Mutating a minibinder against bacterial carbonic anhydrase

Target, a bacterial carbonic anhydrase (possibly one domain of it): MKKPLFATAISCMDGRIQEPIIRFLKKKYGVKYVDIITEPGPIRYLDGEVNCAIMGTMKKRLRISVKVHGSEVIAVSGHHDCAGNPVPKEKQLKQLNCAVKTLRKWGYNCAILKLWVDEKWKVRVVR

Starting binder: EEDLEGMSEEELEELGDELLDEFIALMNAGALPENSEDEIEFDYDGNYTIESIRALREIRRAA

Predicted complex (target, then binder):
């Protein structure tokens, strides 16, 4: 069985979090590439009850990453000081939980990680 | 606990990866212990810390 070359990151477009997330995924999974699917604060759109164009584009990009590029891991993240989703961390963590449920409803059975990028721009894997 | 301070970076990474895989599997199955740590921290370079490995070992023990 060949190793996947790609991992998938669904993250905010914020430039401060890109390298921490990419570095973490490359180190943990040994992948050569990380597909980056961004919106400003994207986890607010992944609650499963919002049927909007933004959710549709994320869904299409995710299909490419997993089904075409062969990614076997999806990391969804929230982060400190998010302009596109300016809610407390506790709310972002709830949004992350909903995002995982939405991804499972879309039929993705691969590993899904919830990440928090903190005020020092370090990655935390969230339960 | 003190055995972690004697481990090389490669040994800590191998142990951490094994433990994190178990954590992720428990999380996805909804089976994480109720008293377990809520977050596993990595340093800026993406490495495990001794504290993060200790937290992961406690989760393995409690599960």
């Amino acid at each position: 069985m060949k190793k996947p070359l790609f991992a998938t990151a669904i993250s905010c477009m914020d430039g401060r979090i890109q390298e921490p997330i990419i570095r973490f995924l490359k180190k943990k999974y040994g992948v050569k590439y990380v597909d980056i699917i961004t919106e400003p604060g994207p986890i607010r759109y992944l609650d499963g009850e919002v049927n909007c164009a933004i959710m549709g584009t994320m869904k299409k990009r995710l299909r490419i990453s997993v089904k075409v590029h062969g990614s076997e891991v999806i990391a969804v993240s929230g982060h400190h000081d998010c302009a596109g989703n300016p809610v407390p961390k506790e709310k972002q963590l709830k949004q992350l939980n909903c995002a995982v449920k939405t991804l499972r409803k879309w039929g993705y059975n691969c590993a899904i990680l919830k990440l928090w990028v903190d005020e020092k721009w370090k990655v935390r894997v969230v339960r | 606990e003190e055995d972690l301070e004697g481990m090389s970076e490669e040994e800590l990474e191998e142990l951490g990866d094994e433990l994190l895989d178990e954590f992720i599997a428990l999380m996805n199955a909804g089976a994480l212990p109720e008293n377990s740590e809520d977050e596993i921290e990595f340093d800026y370079d993406g490495n495990y810390t001794i504290e993060s490995i200790r937290a992961l070992r406690e989760i393995r023990r409690a599960a």

All structures and binding effects here are computed rather than measured, and they may be mistaken.

1. Binder Ser36 hydrogen-bonds to target Arg127, and Glu39, on the binder's strand, forms salt bridges with target Lys89 and Arg124. Should I prioritize S36L with E39R when choosing binders to make? Prediction: No, binding falls, and the starting design remains the incumbent. No reliable bound structure emerges. Arginine at position 39 probably repels the positive residues that glutamate attracts, though either mutation could contribute.

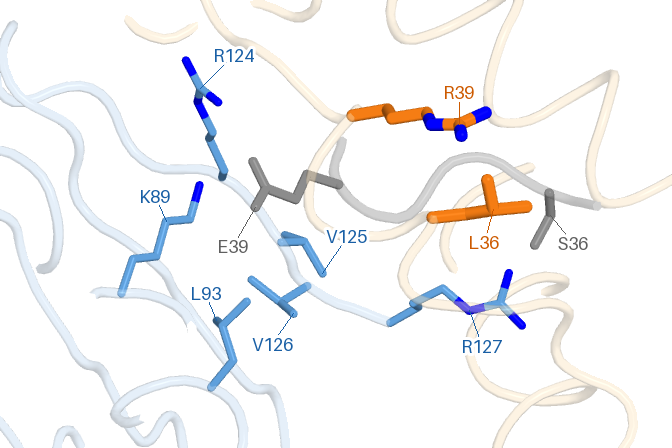
S36L and E39R are overlaid on the earlier pose near target Lys89, Arg124 and Arg127, with old side chains gray, new ones orange and target residues blue. Here and below, any dashes link polar atoms that lie close in one sampled model; the text goes by what most predictions agree on, which may be fewer bonds.

2. Phe23, in the binder's first helix, rests against target Val125 and Arg127, while binder Glu39 pairs with target Lys89 and Arg124. Do F23W and E39I weaken or strengthen binding? Prediction: They weaken it. The binder's placement is uncertain, but isoleucine cannot form salt bridges, and tryptophan may be too bulky.

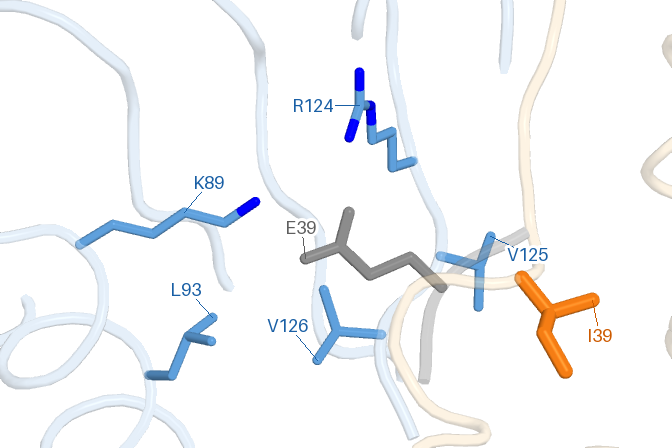
E39I is laid onto the earlier pose beside target Lys89 and Arg124.

3. In a binder loop, Gly46 grazes target Arg23 and Lys27, and Tyr48 grazes target Lys28. Is the G46R, Y48T variant an upgrade or a downgrade for binding? Prediction: A downgrade, with no dependable pose. Arginine adds positive charge near a positive surface, and the loop may also need glycine's flexibility.

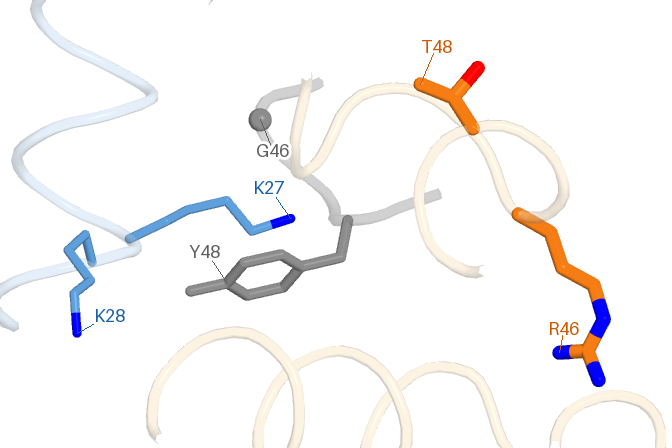
G46R and Y48T are superimposed on the earlier pose near target Lys27 and Lys28.

4. Binder Glu39 reaches target Lys89 and Arg124, and binder Asp45 has a backbone hydrogen bond to target Lys27. Does E39D with D45E deserve priority? Prediction: No, binding drops, and the new contacts cannot be assigned. Both mutations preserve charge, so side-chain length may matter: aspartate could fall short of glutamate's partners.

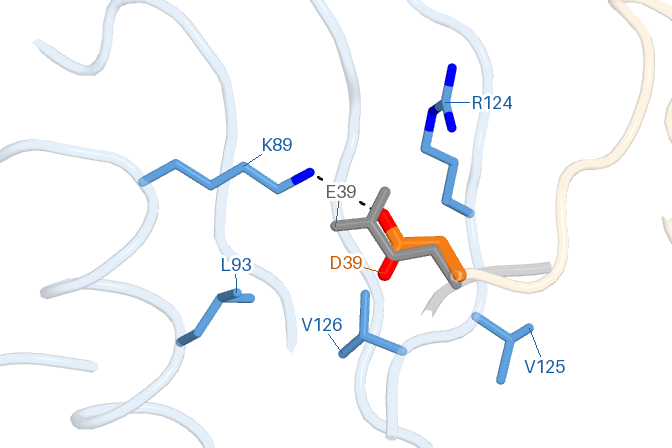
E39D is shown with target Lys89, Arg124 and Val126.

5. Binder loop residue Asn35 has no lasting target contact, whereas Glu39 has its salt bridges. Do N35D and E39I strengthen or weaken binding? Prediction: They weaken it, leaving the complex poorly defined. A negative charge added in the loop apparently cannot replace the one removed from the strand.

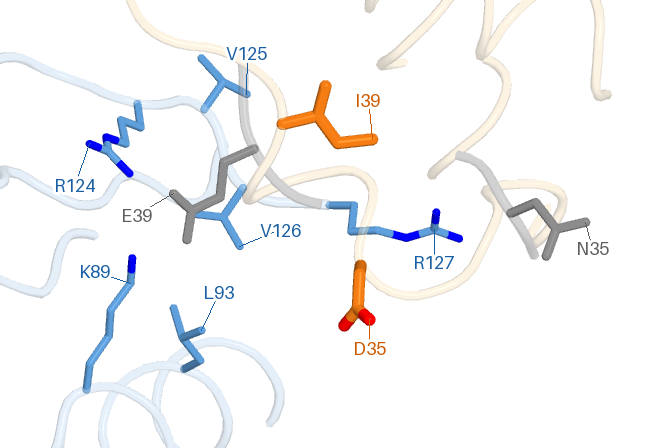
N35D and E39I are overlaid on the earlier pose near target Lys89, Arg124 and Arg127.

6. Binder Leu20 lies against target Lys28. Binder Glu41 pairs with target Lys122, touches Arg124 and sits near the like-charged Asp118. Is L20K with E41Q an upgrade or a downgrade? Prediction: A downgrade in binding, without a trustworthy pose. Any relief from repulsion at target Asp118 may be outweighed by losing a salt bridge and placing lysine beside lysine.

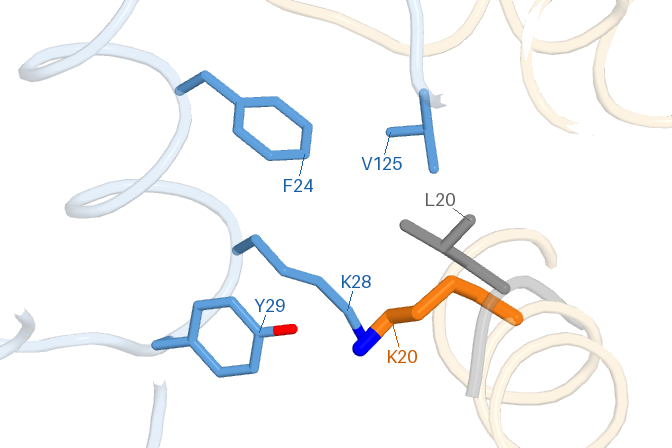
L20K is laid onto the earlier pose among target Phe24, Lys28, Tyr29 and Val125.

7. The binder's first helix holds target Lys28 through packing by Leu20 and a salt bridge from Asp21. Should I prioritize L20Q with D21Y? Prediction: No, binding declines. The bound arrangement is unresolved, but the pair plausibly loosens the hold on both the lysine's hydrocarbon stem and its charged tip.

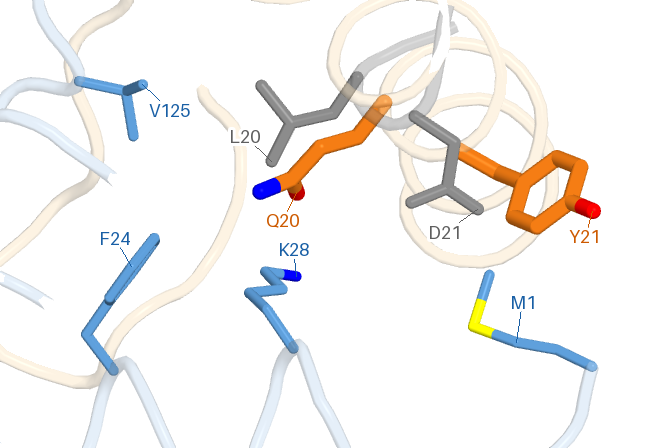
L20Q and D21Y appear with target Phe24, Lys28 and Val125.

8. Binder helix residue Asn28 hydrogen-bonds to target Arg104, and binder strand residue Asp38 meets target Arg127 through packing and backbone pairing. Do N28W and D38M weaken or strengthen binding? Prediction: They weaken it, and the binder finds no convincing position. Tryptophan may fit badly where a small polar side chain makes a hydrogen bond, although its effect is not isolated.

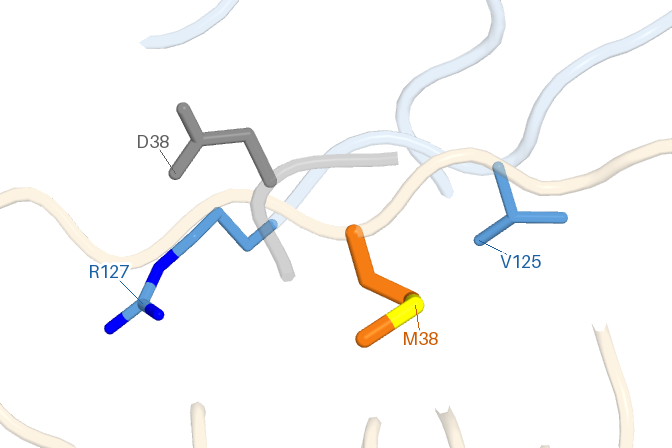
D38M is superimposed on the earlier pose beside target Val125 and Arg127.

9. Binder Phe42 nestles against target Phe24 and Val125 and pairs with the Val123 backbone; binder Gly46 only skims the surface. Is F42R with G46A an upgrade or a downgrade? Prediction: A downgrade in binding, so the starting design is still the incumbent. The pose is unreliable, but a charged arginine probably suits this hydrophobic patch poorly.

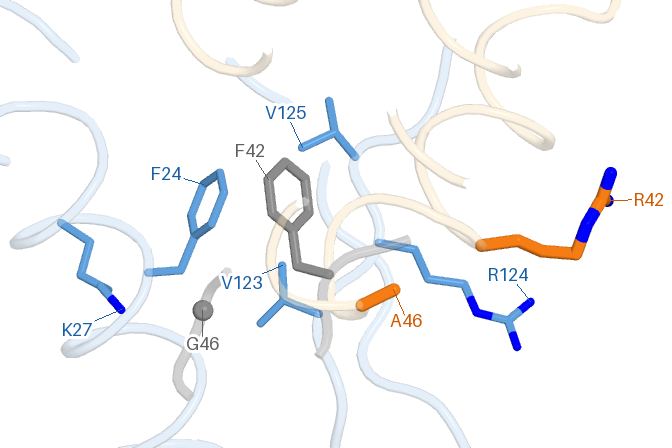
F42R and G46A are overlaid on the earlier pose near target Phe24, Lys27 and Val125.

10. Met27 in the binder's first helix leans on target Arg127, which binder loop residue Glu37 merely brushes. Should M27D with E37K be a priority? Prediction: Yes, binding rises greatly, and this variant becomes the incumbent. Asp27 still touches Arg127 and adds a salt bridge to target Lys114, while Lys37 stays peripheral. Binder Asn28 gains a hydrogen bond to the target's Ile112 backbone, and binder Phe23 and Glu39 now touch target Val126. Glu39 stops packing against target Arg124, and binder Glu41 loses both its bridge to target Lys122 and its closeness to Asp118. An acid between two positive residues is the likeliest benefit, though the mutations are not tested separately.

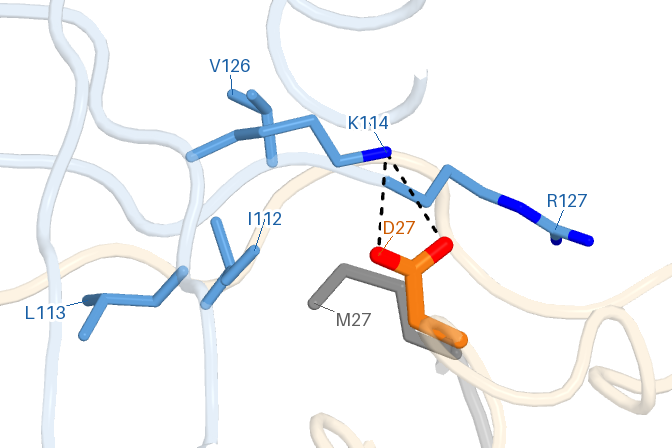
M27D is shown with target Ile112, Lys114 and Arg127.

11. Binder Asn28 now hydrogen-bonds to target Arg104 and Ile112, and binder Ile40 pairs backbone to backbone with target Val125. Do N28M and I40W weaken or strengthen binding? Prediction: They weaken it severely, and no credible pose remains. Methionine cannot reproduce asparagine's hydrogen bonds, and tryptophan may disrupt the strand pairing.

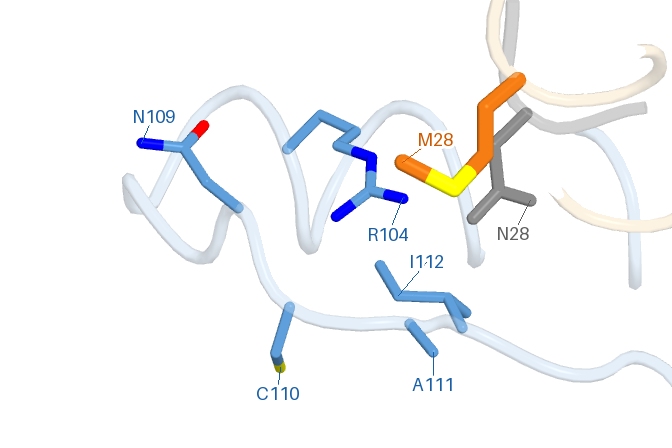
N28M appears beside target Arg104, Ala111 and Ile112.

12. Binder Glu2 makes no persistent target contact, while Ile24 in the first helix presses on target Leu113. Is E2P with I24V an upgrade or a downgrade? Prediction: An upgrade in binding, and both mutations join the incumbent. Pro2 also lacks a stable contact, Val24 only brushes target Ala111, Ile112 and Leu113, and binder Asp17 gains packing against target Lys28. These contacts do not clearly explain the gain.

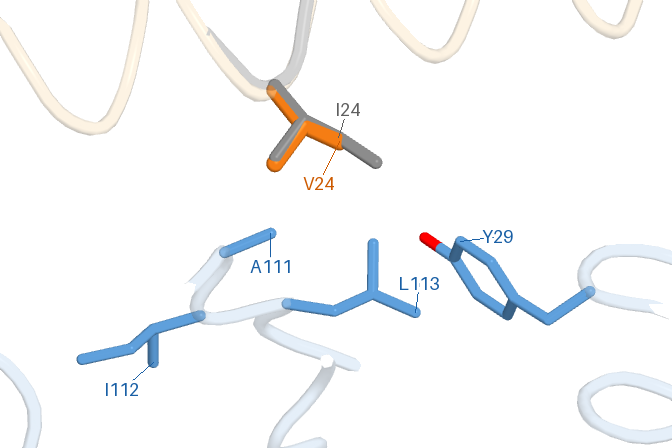
I24V is shown among target Tyr29, Ala111, Ile112 and Leu113.

13. In the binder's loops, Asn35 has no regular partner and Tyr44 makes a backbone hydrogen bond to target Arg23. Should I prioritize N35D with Y44E? Prediction: Yes, binding rises, and both are carried forward. Glu44 exchanges that hydrogen bond for a salt bridge with target Lys122, while Asp35 remains unengaged. The bridge probably helps, as may the extra negative charge overall.

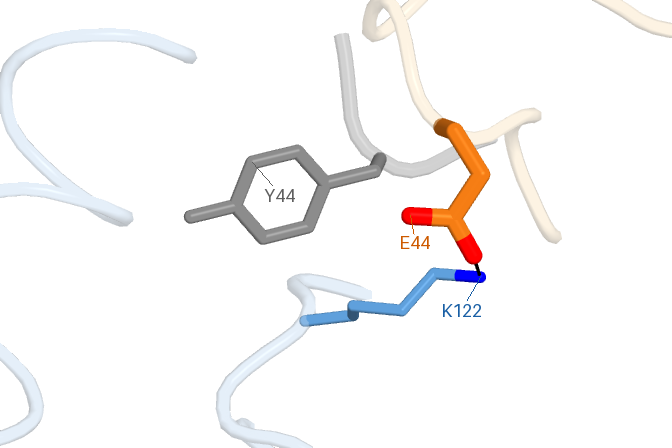
Y44E appears beside target Lys122, with the old binder laid onto the new pose.

14. Binder Asp27 bridges to target Lys114 and touches Arg127; binder Glu39 bridges to target Lys89 and Arg124 and touches Val126. Do D27W and E39M strengthen or weaken binding? Prediction: They weaken it sharply. The complex cannot be placed with confidence, probably because two acidic anchors disappear together.

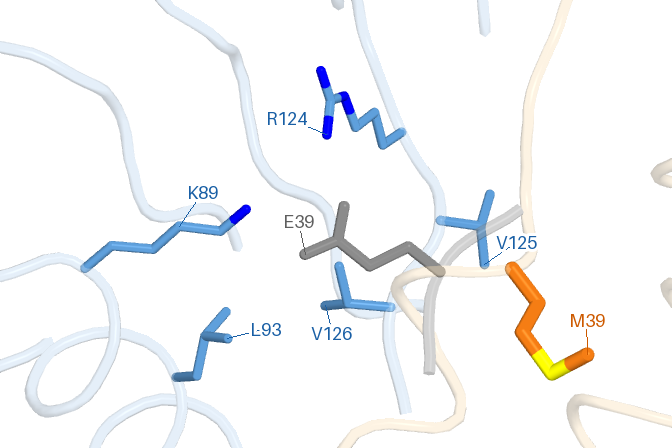
E39M is overlaid on the earlier pose near target Lys89, Arg124 and Val126.

15. Binder Phe42 covers target Phe24 and Val125, and binder Tyr48 scarcely reaches target Lys28. Is F42L with Y48F an upgrade or a downgrade? Prediction: A large downgrade in binding. Leu42 keeps only the Phe24 contact, Phe48 has no consistent partner, and binder Asn28 loses packing against target Ile112. Leucine may be too small to span the patch, though the missing tyrosine hydroxyl could also matter.

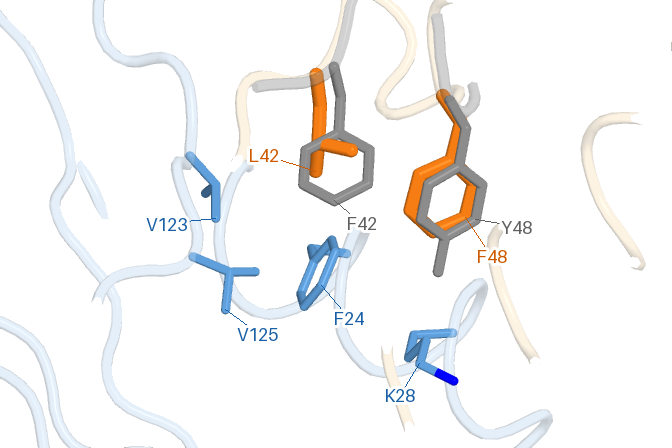
F42L and Y48F are shown with target Phe24, Lys28 and Val125.

16. In the incumbent's first helix, Glu13 forms a salt bridge with target Lys27, and Val24 lightly meets target Ala111, Ile112 and Leu113. Is E13Y with V24L worth prioritizing? Prediction: No, binding falls steeply. Tyr13 lies against Lys27 and hydrogen-bonds to its backbone, Leu24 packs against Leu113, and binder Asp45 gains a backbone hydrogen bond to Lys27. Binder Asp27 trades packing for a salt bridge at target Arg127, while binder Phe23 loses target Val125 and Val126. The larger side chains may nudge the helix out of position.

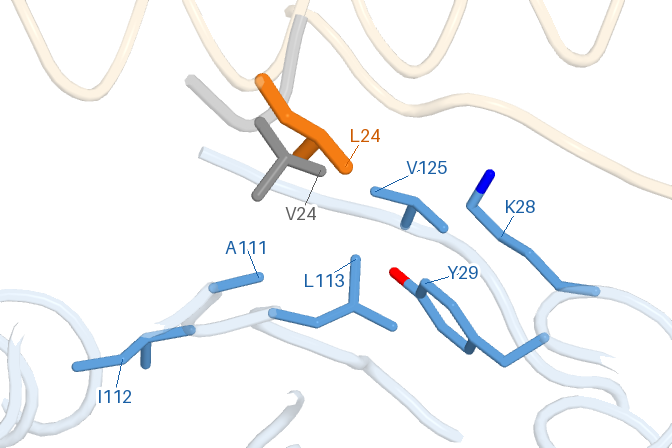
V24L appears among target Tyr29, Leu113 and Val125.

17. Binder Ser36 hydrogen-bonds to target Arg127, and binder Gly46 sits at the edge of target Lys27. Do S36Y and G46D weaken or strengthen binding? Prediction: They weaken it greatly, with no well-defined pose. Every replacement tried for Gly46 accompanies a predicted loss, suggesting that the loop needs glycine, but each comes with a second mutation.

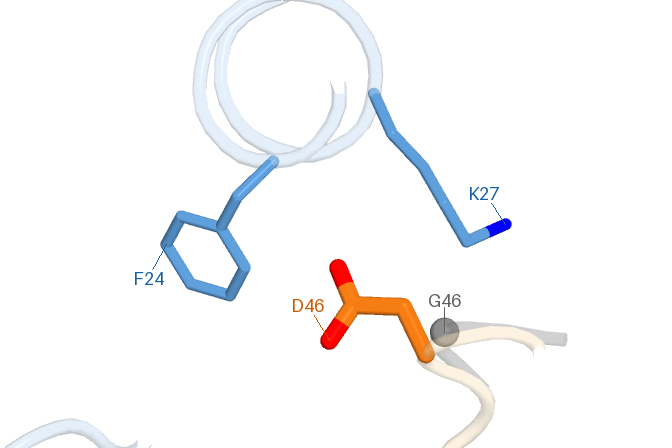
G46D is laid onto the earlier pose beside target Phe24 and Lys27.

18. Binder Leu20 contacts target Lys28 and Val125, while binder Ser36 has its hydrogen bonds to target Arg127. Is L20F with S36E an upgrade or a downgrade? Prediction: A large downgrade in binding. Phe20 additionally reaches target Leu113, and Glu36 touches Arg127 without hydrogen bonding. Binder Asp38 gains a salt bridge to Arg127 and binder Tyr48 a hydrogen bond to Lys28. However, binder Glu13 loses target Lys27, and binder Phe23 loses target Val125 and Val126. The new ring may displace Phe23, costing more than the added contacts return.

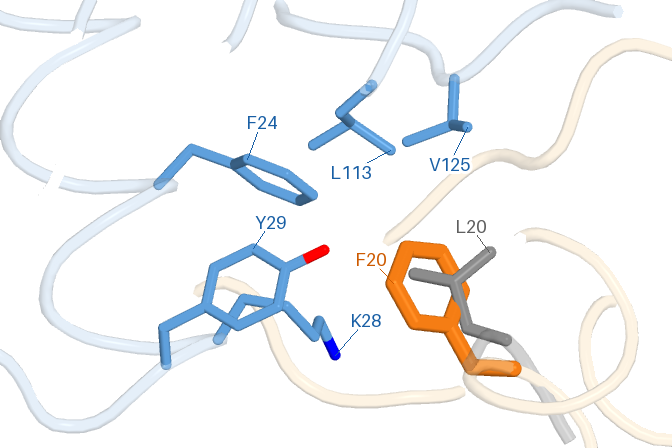
L20F is shown with target Lys28, Leu113 and Val125.

19. Binder Ser36 and Asp38 both engage target Arg127, the first by hydrogen bonds and the second by packing and backbone pairing. Should I prioritize S36M with D38V? Prediction: Yes, binding rises, and the variant becomes the incumbent. Met36 keeps only the backbone hydrogen bond, and Val38 preserves aspartate's contacts. Arg127 gains a salt bridge from binder Asp27 and a backbone hydrogen bond from binder Leu32, and binder Glu39 packs against target Arg124 again. Binder Glu13 loses target Lys27, and binder Phe23 loses target Val126 but keeps Val125. Valine's preference for strands may steady this segment, though neither mutation can be credited alone.

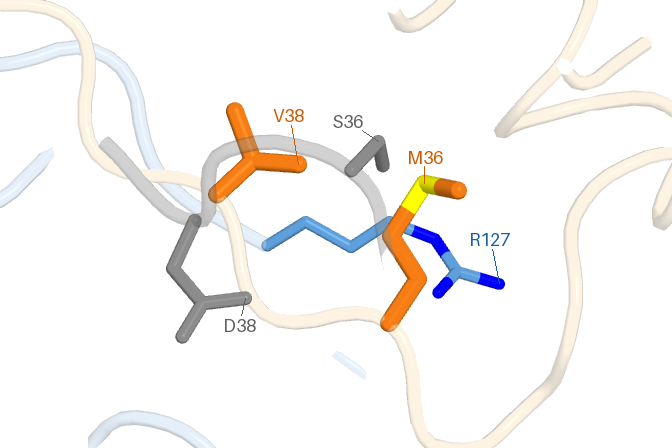
S36M and D38V appear beside target Arg127.

The best design overall carries E2P, I24V, M27D, N35D, S36M, E37K, D38V and Y44E. It has a confidently modelled interface and is predicted to bind far better than the starting binder.

Final binder: EPDLEGMSEEELEELGDELLDEFVALDNAGALPEDMKVEIEFDEDGNYTIESIRALREIRRAA

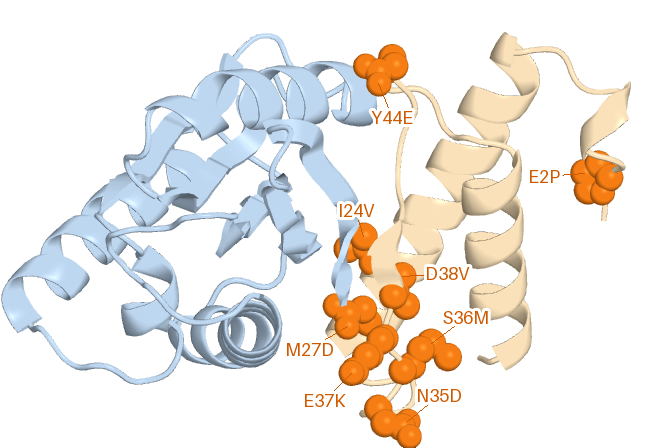
The final complex shows the target in pale blue and the binder in pale orange, with side chains that differ from the start as orange spheres.

On this target, the predictions favor a binder that pairs with a strand and places acids beside the surrounding lysines and arginines. Binder positions 38 and 40 supply the backbone pairing with target Arg127 and Val125, and valine and isoleucine suit them. The favored binder acids are Asp17 and Asp21 at target Lys28, Asp27 at target Lys114 and Arg127, Glu39 at target Lys89 and Arg124, and Glu44 at target Lys122.

They also favor closely fitted hydrophobic side chains around target Val125: leucine at binder position 20 and phenylalanine at 23 and 42. Binder Asn28 offers a small polar group to target Arg104 and the Ile112 backbone, while the binder loop from 32 to 36 holds target Arg127 largely through backbone hydrogen bonds, so a serine hydroxyl at 36 appears dispensable.

The predictions argue against replacing binder Glu39, even with aspartate, giving up Asn28, Phe42 or Gly46, or adding bulk at 20 or 24 that may lift Phe23 off target Val125. Because every trial changes two residues, these preferences for individual positions remain inferences.